# Substitutions in a minibinder against fission yeast adenylate cyclase

The target was the guanylate cyclase domain of Schizosaccharomyces pombe adenylate cyclase. Nothing was assayed: all structures and effects on binding were computed predictions.

Target sequence: AMVFTDIKNSTLLWERHPIAMRSAIKTHNTIMRRQLRATGGYEVKTEGDAFMVCFQTVPAALLWCFSVQLQLLSADWPNEIVESVQGRLVLGSKNEVLYRGLSVRIGVNYGVTVSELDPITRRMDYYGPVVNRTSRVV

Starting binder: QSNLDRATDSLAEELAEIADPESLSLLEDAGKMLLQVNNVDKAKKIVEAYAKAFKKNPTPASRSQGLQLANAFKKDPKFKGIGEDLEKAINAQ

Predicted structure:
Amino acid sequence: AMVFTDIKNSTLLWERHPIAMRSAIKTHNTIMRRQLRATGGYEVKTEGDAFMVCFQTVPAALLWCFSVQLQLLSADWPNEIVESVQGRLVLGSKNEVLYRGLSVRIGVNYGVTVSELDPITRRMDYYGPVVNRTSRVV
Amino acid sequence: QSNLDRATDSLAEELAEIADPESLSLLEDAGKMLLQVNNVDKAKKIVEAYAKAFKKNPTPASRSQGLQLANAFKKDPKFKGIGEDLEKAINAQ
Repeated sequence: AMVFTDIKNSTLLWERHPIAMRSAIKTHNTIMRRQLRATGGYEVKTEGDAFMVCFQTVPAALLWCFSVQLQLLSADWPNEIVESVQGRLVLGSKNEVLYRGLSVRIGVNYGVTVSELDPITRRMDYYGPVVNRTSRVV
Repeated sequence: QSNLDRATDSLAEELAEIADPESLSLLEDAGKMLLQVNNVDKAKKIVEAYAKAFKKNPTPASRSQGLQLANAFKKDPKFKGIGEDLEKAINAQ
């Protein structure tokens, strides 16, 4: 399985908060790589904030996606990021944290698993124009 | 819907369908993580996935793992109902 990520609104955050973004990117990359080791994934390529990683199994890829999204919500972000419109805390109706800090888009391409599950998973690809995926993980 | 919500839903859906011992172990891991961060709604989704996967592939190990997860949830008042639901689903098999 192939997985692609990028930071939503990263160009704007770099423009407005360049020093804070240097720190935030280090935190982001540490989380991505630590969880990659924990799930047995392989870093294929990283361009700026965009990760391209692969896993031998779909369950490992999905656990990585889940784990990084969870860890990103609770990370120690610079004040400038969490005080920004793009990084501010957003709570749900039950006070669960929905958004906080850098918001990362994730797309999963199942490859062989996509062929086994359903050809229509191409339509289940990543919502944005950023990543070609065949699942609902964003 | 948040990024975590989508990631959780995808994990729950796929692992419940596969239902092998690894998938049940990963669902248990995800459930414990959601307990630590106090996310009741997504923990409910993971519990439902565990129960579905367990029904497809009950083993002594996954029974024990599921009961341990249920007991962990029952210790926290906000998760107690979810823990009881999981315990009932496991005991029904």

The 93-residue binder laid its first two helices against a largely helical, nonpolar surface. Binder L4, A7, T8, L11, A30, M33 and L34 surrounded target F66, while binder L15, I18 and L26 covered target P59. Near the binder's amino terminus, N3 hydrogen-bonded to target S103 and the V104 backbone. Each step began from the best design so far, called the template.

1. N3T and S23E replaced that hydrogen-bonding asparagine and a serine that grazed target P59. The modelled interaction became far weaker, and the template was kept. No reliable pose emerged, so neither substitution could be singled out.

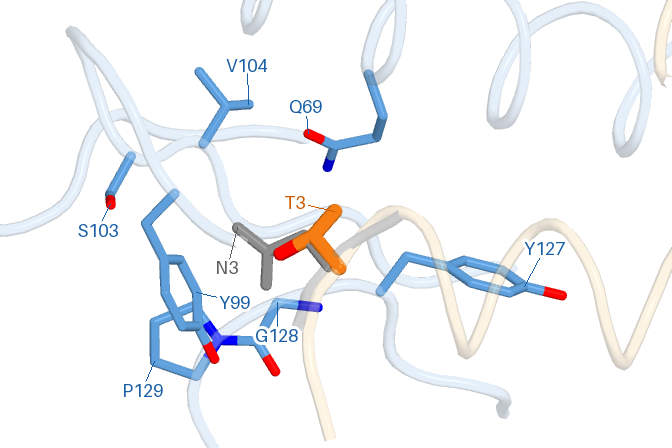
N3T is shown with the old side chain gray, the new one orange, and target residues including Q69, S103 and V104 blue. These views use one predicted model apiece and draw its polar contacts as dashes; the text follows the consensus of the predictions, so the two can differ.

2. N3I removed the same asparagine, and S10L replaced a serine just reaching target L62 and V137. The pair was predicted to strengthen binding and entered the template. I3 lay against target Q69 and Y99, and L10 against L62, while binder E22 gained a hydrogen bond to target T57. Added nonpolar contact may have outweighed the asparagine's lost hydrogen bonds.

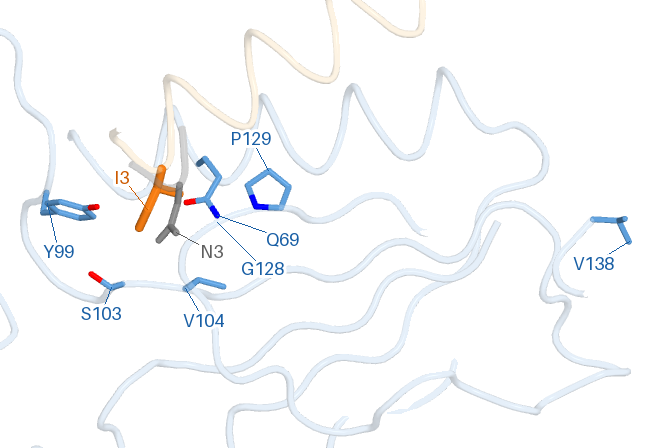
N3I is shown near target Q69, Y99 and S103.

3. L10M, L26W and V37F altered residues resting, respectively, on target L62, on P59, A60 and L63, and on L70. They were expected to hurt greatly and were dropped. Those contacts survived, with M10 also reaching target S135 and F37 reaching Q71 and S74. However, the E22 hydrogen bond vanished and binder R6 approached the like-charged target R136, suggesting that extra bulk had shifted the fit.

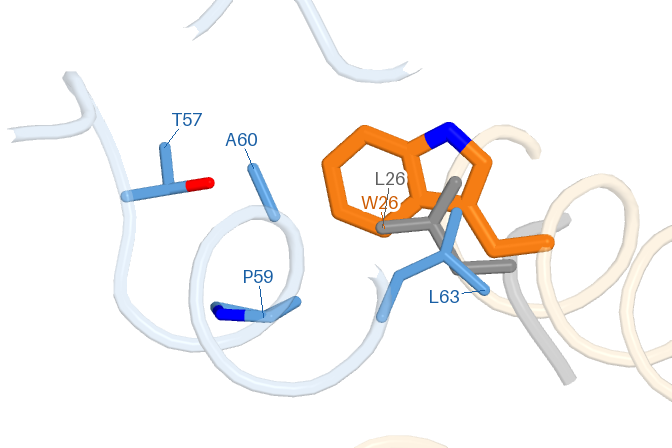
L26W appears beside target P59, A60 and L63.

4. A7Y enlarged an alanine touching target Q69, and E22T shortened the glutamate that met target T57 and P59. Predicted binding weakened sharply, leaving the template unchanged. The pose was uncertain; crowding by tyrosine and loss of the glutamate's hydrogen bond were both plausible causes.

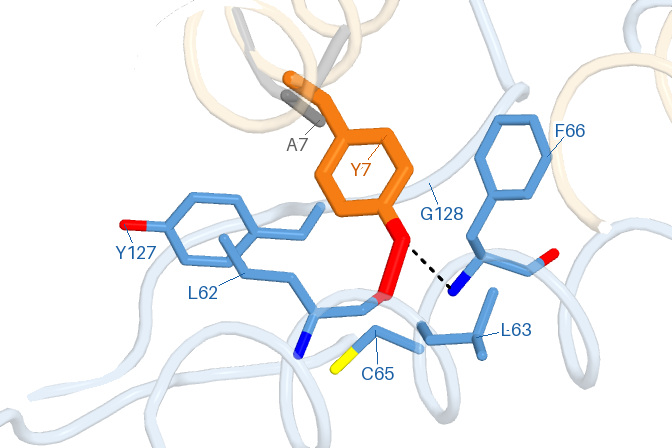
A7Y is shown near target L62, C65 and F66, with the old binder overlaid on the new pose.

5. L4I alone changed a helix 1 leucine nestled among target F66, Q69, L70 and L73. It was predicted to weaken binding greatly, so leucine stayed. The binder could no longer be placed reliably. Isoleucine is similarly nonpolar but branches nearer the backbone, so this site probably depended on leucine's shape or its greater ease in a helix.

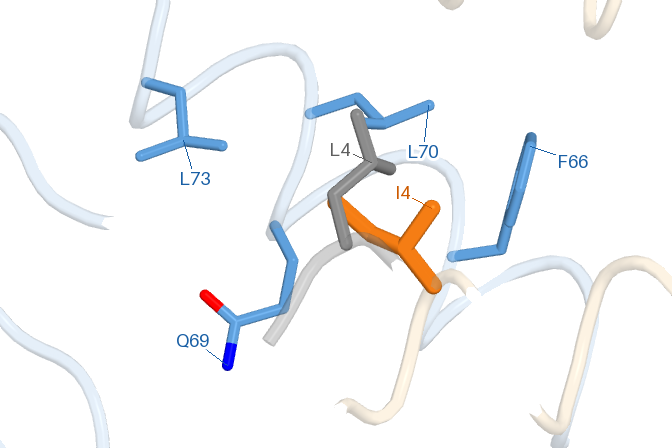
L4I appears among target F66, Q69, L70 and L73.

6. L4I was combined with E22K, beside target T57 and P59, and A30E, against target F66. The modelled interaction grew much weaker, and none was retained. There was no dependable pose. L4I could have sufficed, although a charge against the phenylalanine ring may have added a cost.

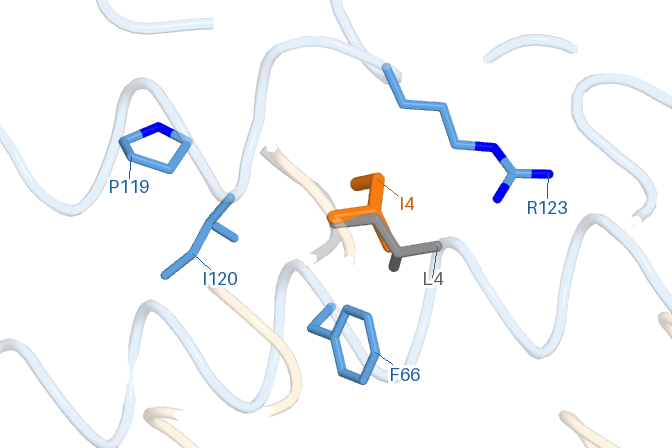
L4I is shown with target F66, P119, I120 and R123, the old binder overlaid on the new pose.

7. L10Y put an aromatic ring in place of the leucine on target L62. This was expected to hurt severely and was set aside. Y10 touched target V58, P59 and L62, but the binder sat differently, perhaps because the original arrangement could not accommodate the ring.

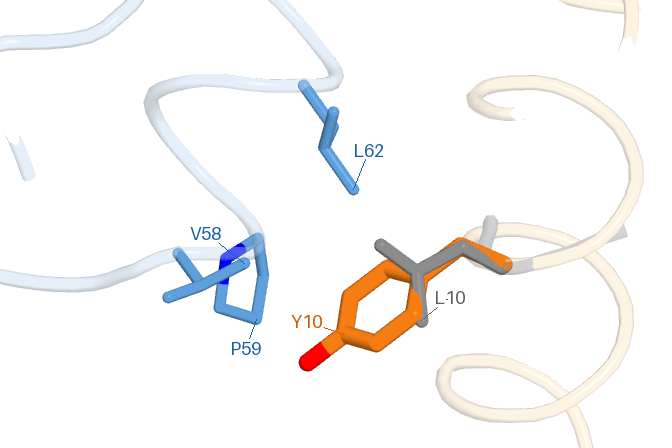
L10Y appears with target V58, P59 and L62, the old binder overlaid on the new pose.

8. L15V shortened a leucine touching target P59 and L62, while V37F enlarged the valine on target L70. Binding was predicted to weaken greatly, and the template stood. No trustworthy contacts were available. V37F had also featured in step 3, which made it suspect, but it was never tested alone.

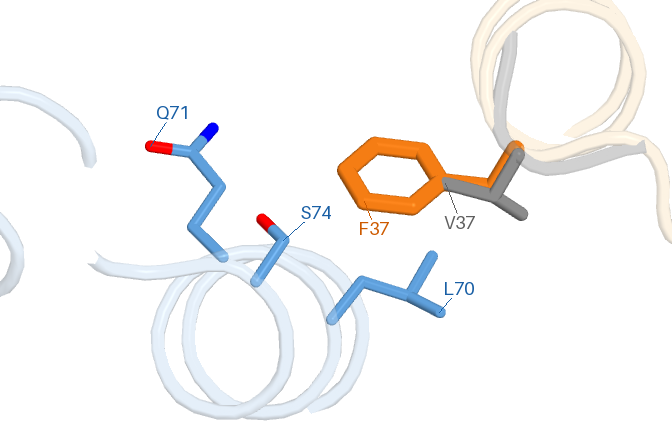
V37F is shown near target L70, Q71 and S74, with the old binder overlaid on the new pose.

9. L11F replaced a leucine spanning target L62, L63 and F66, and A30Y an alanine facing F66. A far weaker modelled interaction followed, and both were discarded. The pose was unresolved, but two added rings may have overfilled the space around target F66.

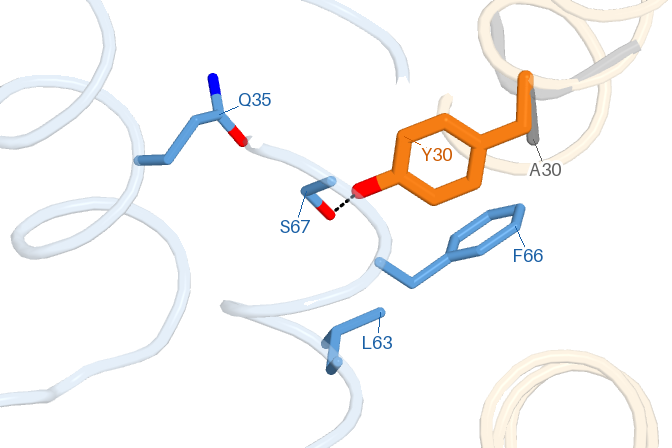
A30Y appears near target L63, F66 and S67, with the old binder overlaid on the new pose.

10. S2F, L4Y and D29V changed a loop serine on target L98, the leucine among target F66, Q69, L70 and L73, and an aspartate brushing target L63. The set was expected to hurt badly and was not kept. It gave no convincing pose. Given step 5, losing L4 was a likely contributor.

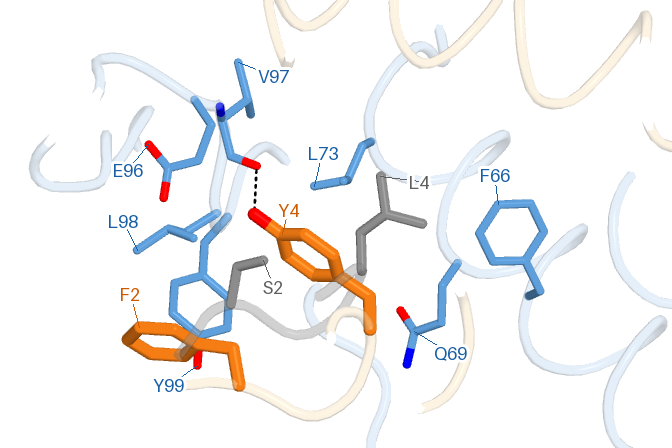
L4Y and S2F are shown with target F66, Q69, L73, L98 and Y99.

11. I3N restored asparagine where isoleucine met target Q69 and Y99, L10A trimmed the leucine on target L62, and D29K reversed a charge near target L63. Together they were expected to help, and the variant became the template. N3 again hydrogen-bonded to target S103, A10 touched target R136, and K29 remained peripheral. Binder E13 also formed a salt bridge with R136. These polar pairings may have supplied the gain, though no substitution was isolated.

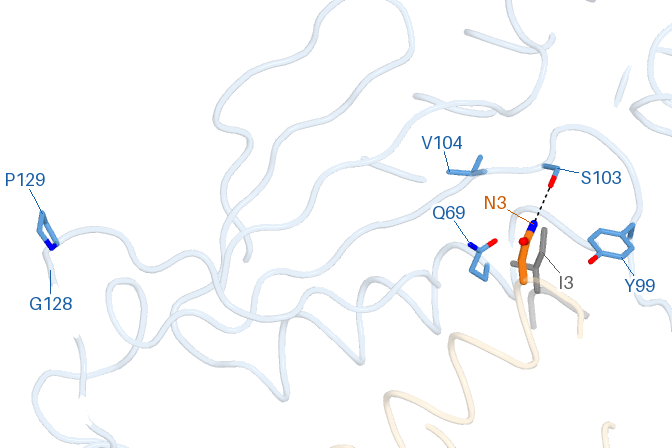
I3N appears beside target Q69, S103 and V104.

12. L26A cut back a helix 2 leucine lying on target P59 and L63. Predicted binding was essentially unchanged, and the template kept leucine. A26 still reached L63, and binder K29 settled against it too, while binder I18 left target P59. The large side chain was apparently dispensable.

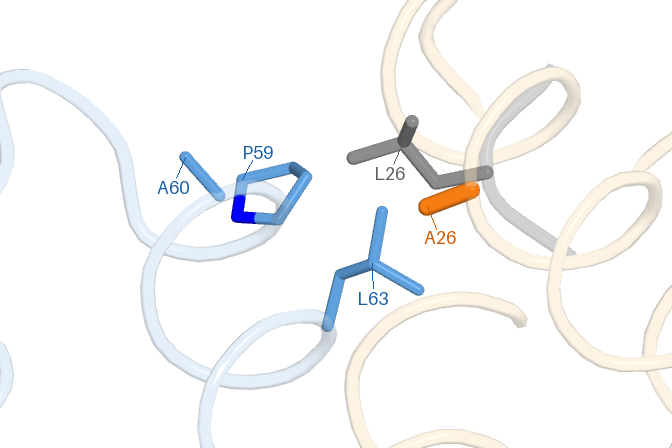
L26A is shown with target P59, A60 and L63.

13. R6M exchanged a helix 1 arginine touching target V138 for an uncharged side chain. The modelled interaction became slightly stronger, and M6 joined the template. It only skimmed target Y127 and G128, so contacts did not explain the gain; removing a charge near the interface may have helped.

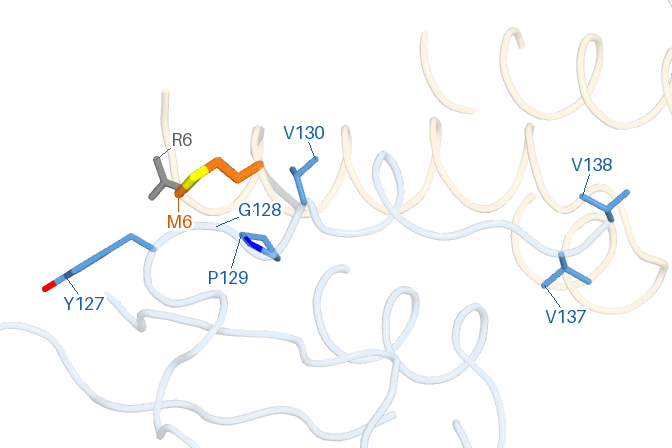
R6M appears near target Y127, G128 and V138.

14. A10I, L26A and M33Q changed an alanine now scarcely reaching target L62, the leucine on target P59 and L63, and a methionine on target F66. They were expected to make little difference and were not adopted. I10 contacted target L62 and V130, A26 kept L63, and Q33 stayed on F66 while hydrogen-bonding to S67. Losses elsewhere, including the bond from binder N3 to the target V104 backbone, may have offset these additions.

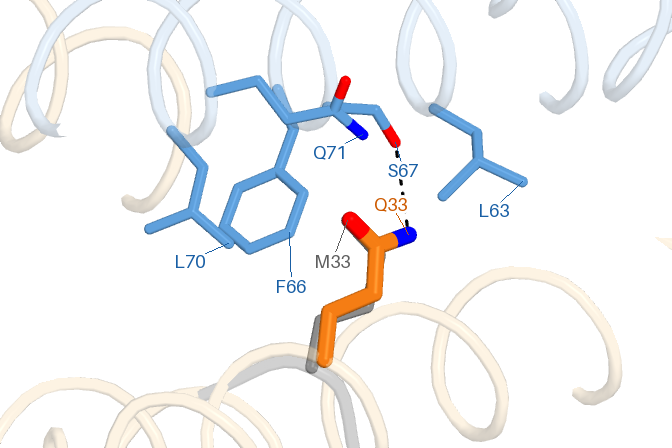
M33Q is shown beside target F66, S67 and L70.

The best design came from step 13. It differed from the start by R6M, S10A and D29K, and was predicted to bind far more strongly, with a confidently modelled interface.

Final binder: QSNLDMATDALAEELAEIADPESLSLLEKAGKMLLQVNNVDKAKKIVEAYAKAFKKNPTPASRSQGLQLANAFKKDPKFKGIGEDLEKAINAQ

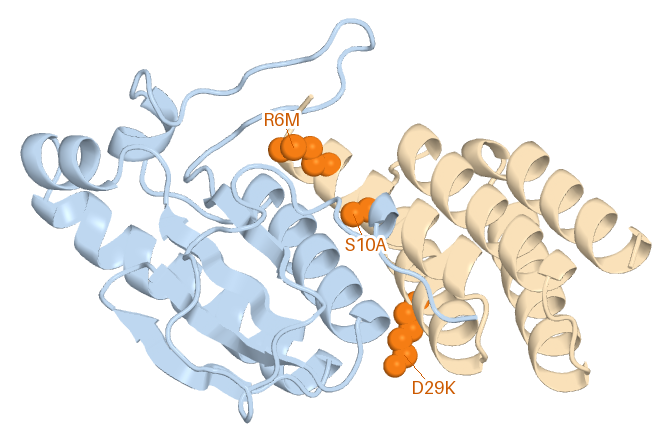
The final complex is shown with the target pale blue, the binder pale orange, and side chains differing from the start as orange spheres.

The predictions favored a closely fitted nonpolar face over target P59, L62, L63, F66 and L70. Leucine at binder position 4 had the clearest support. L11, L15, V37 and the small A7 and A30 also carried the interface, though they were changed only in combinations. At its edges, binder N3 and E22 supplied hydrogen bonds, although isoleucine was workable at position 3. Methionine was slightly preferred to arginine at position 6, and alanine sufficed at 10 and 26. The changes to avoid were isoleucine at 4, tyrosine at 10 and, less certainly, new aromatic bulk or charge within the nonpolar face.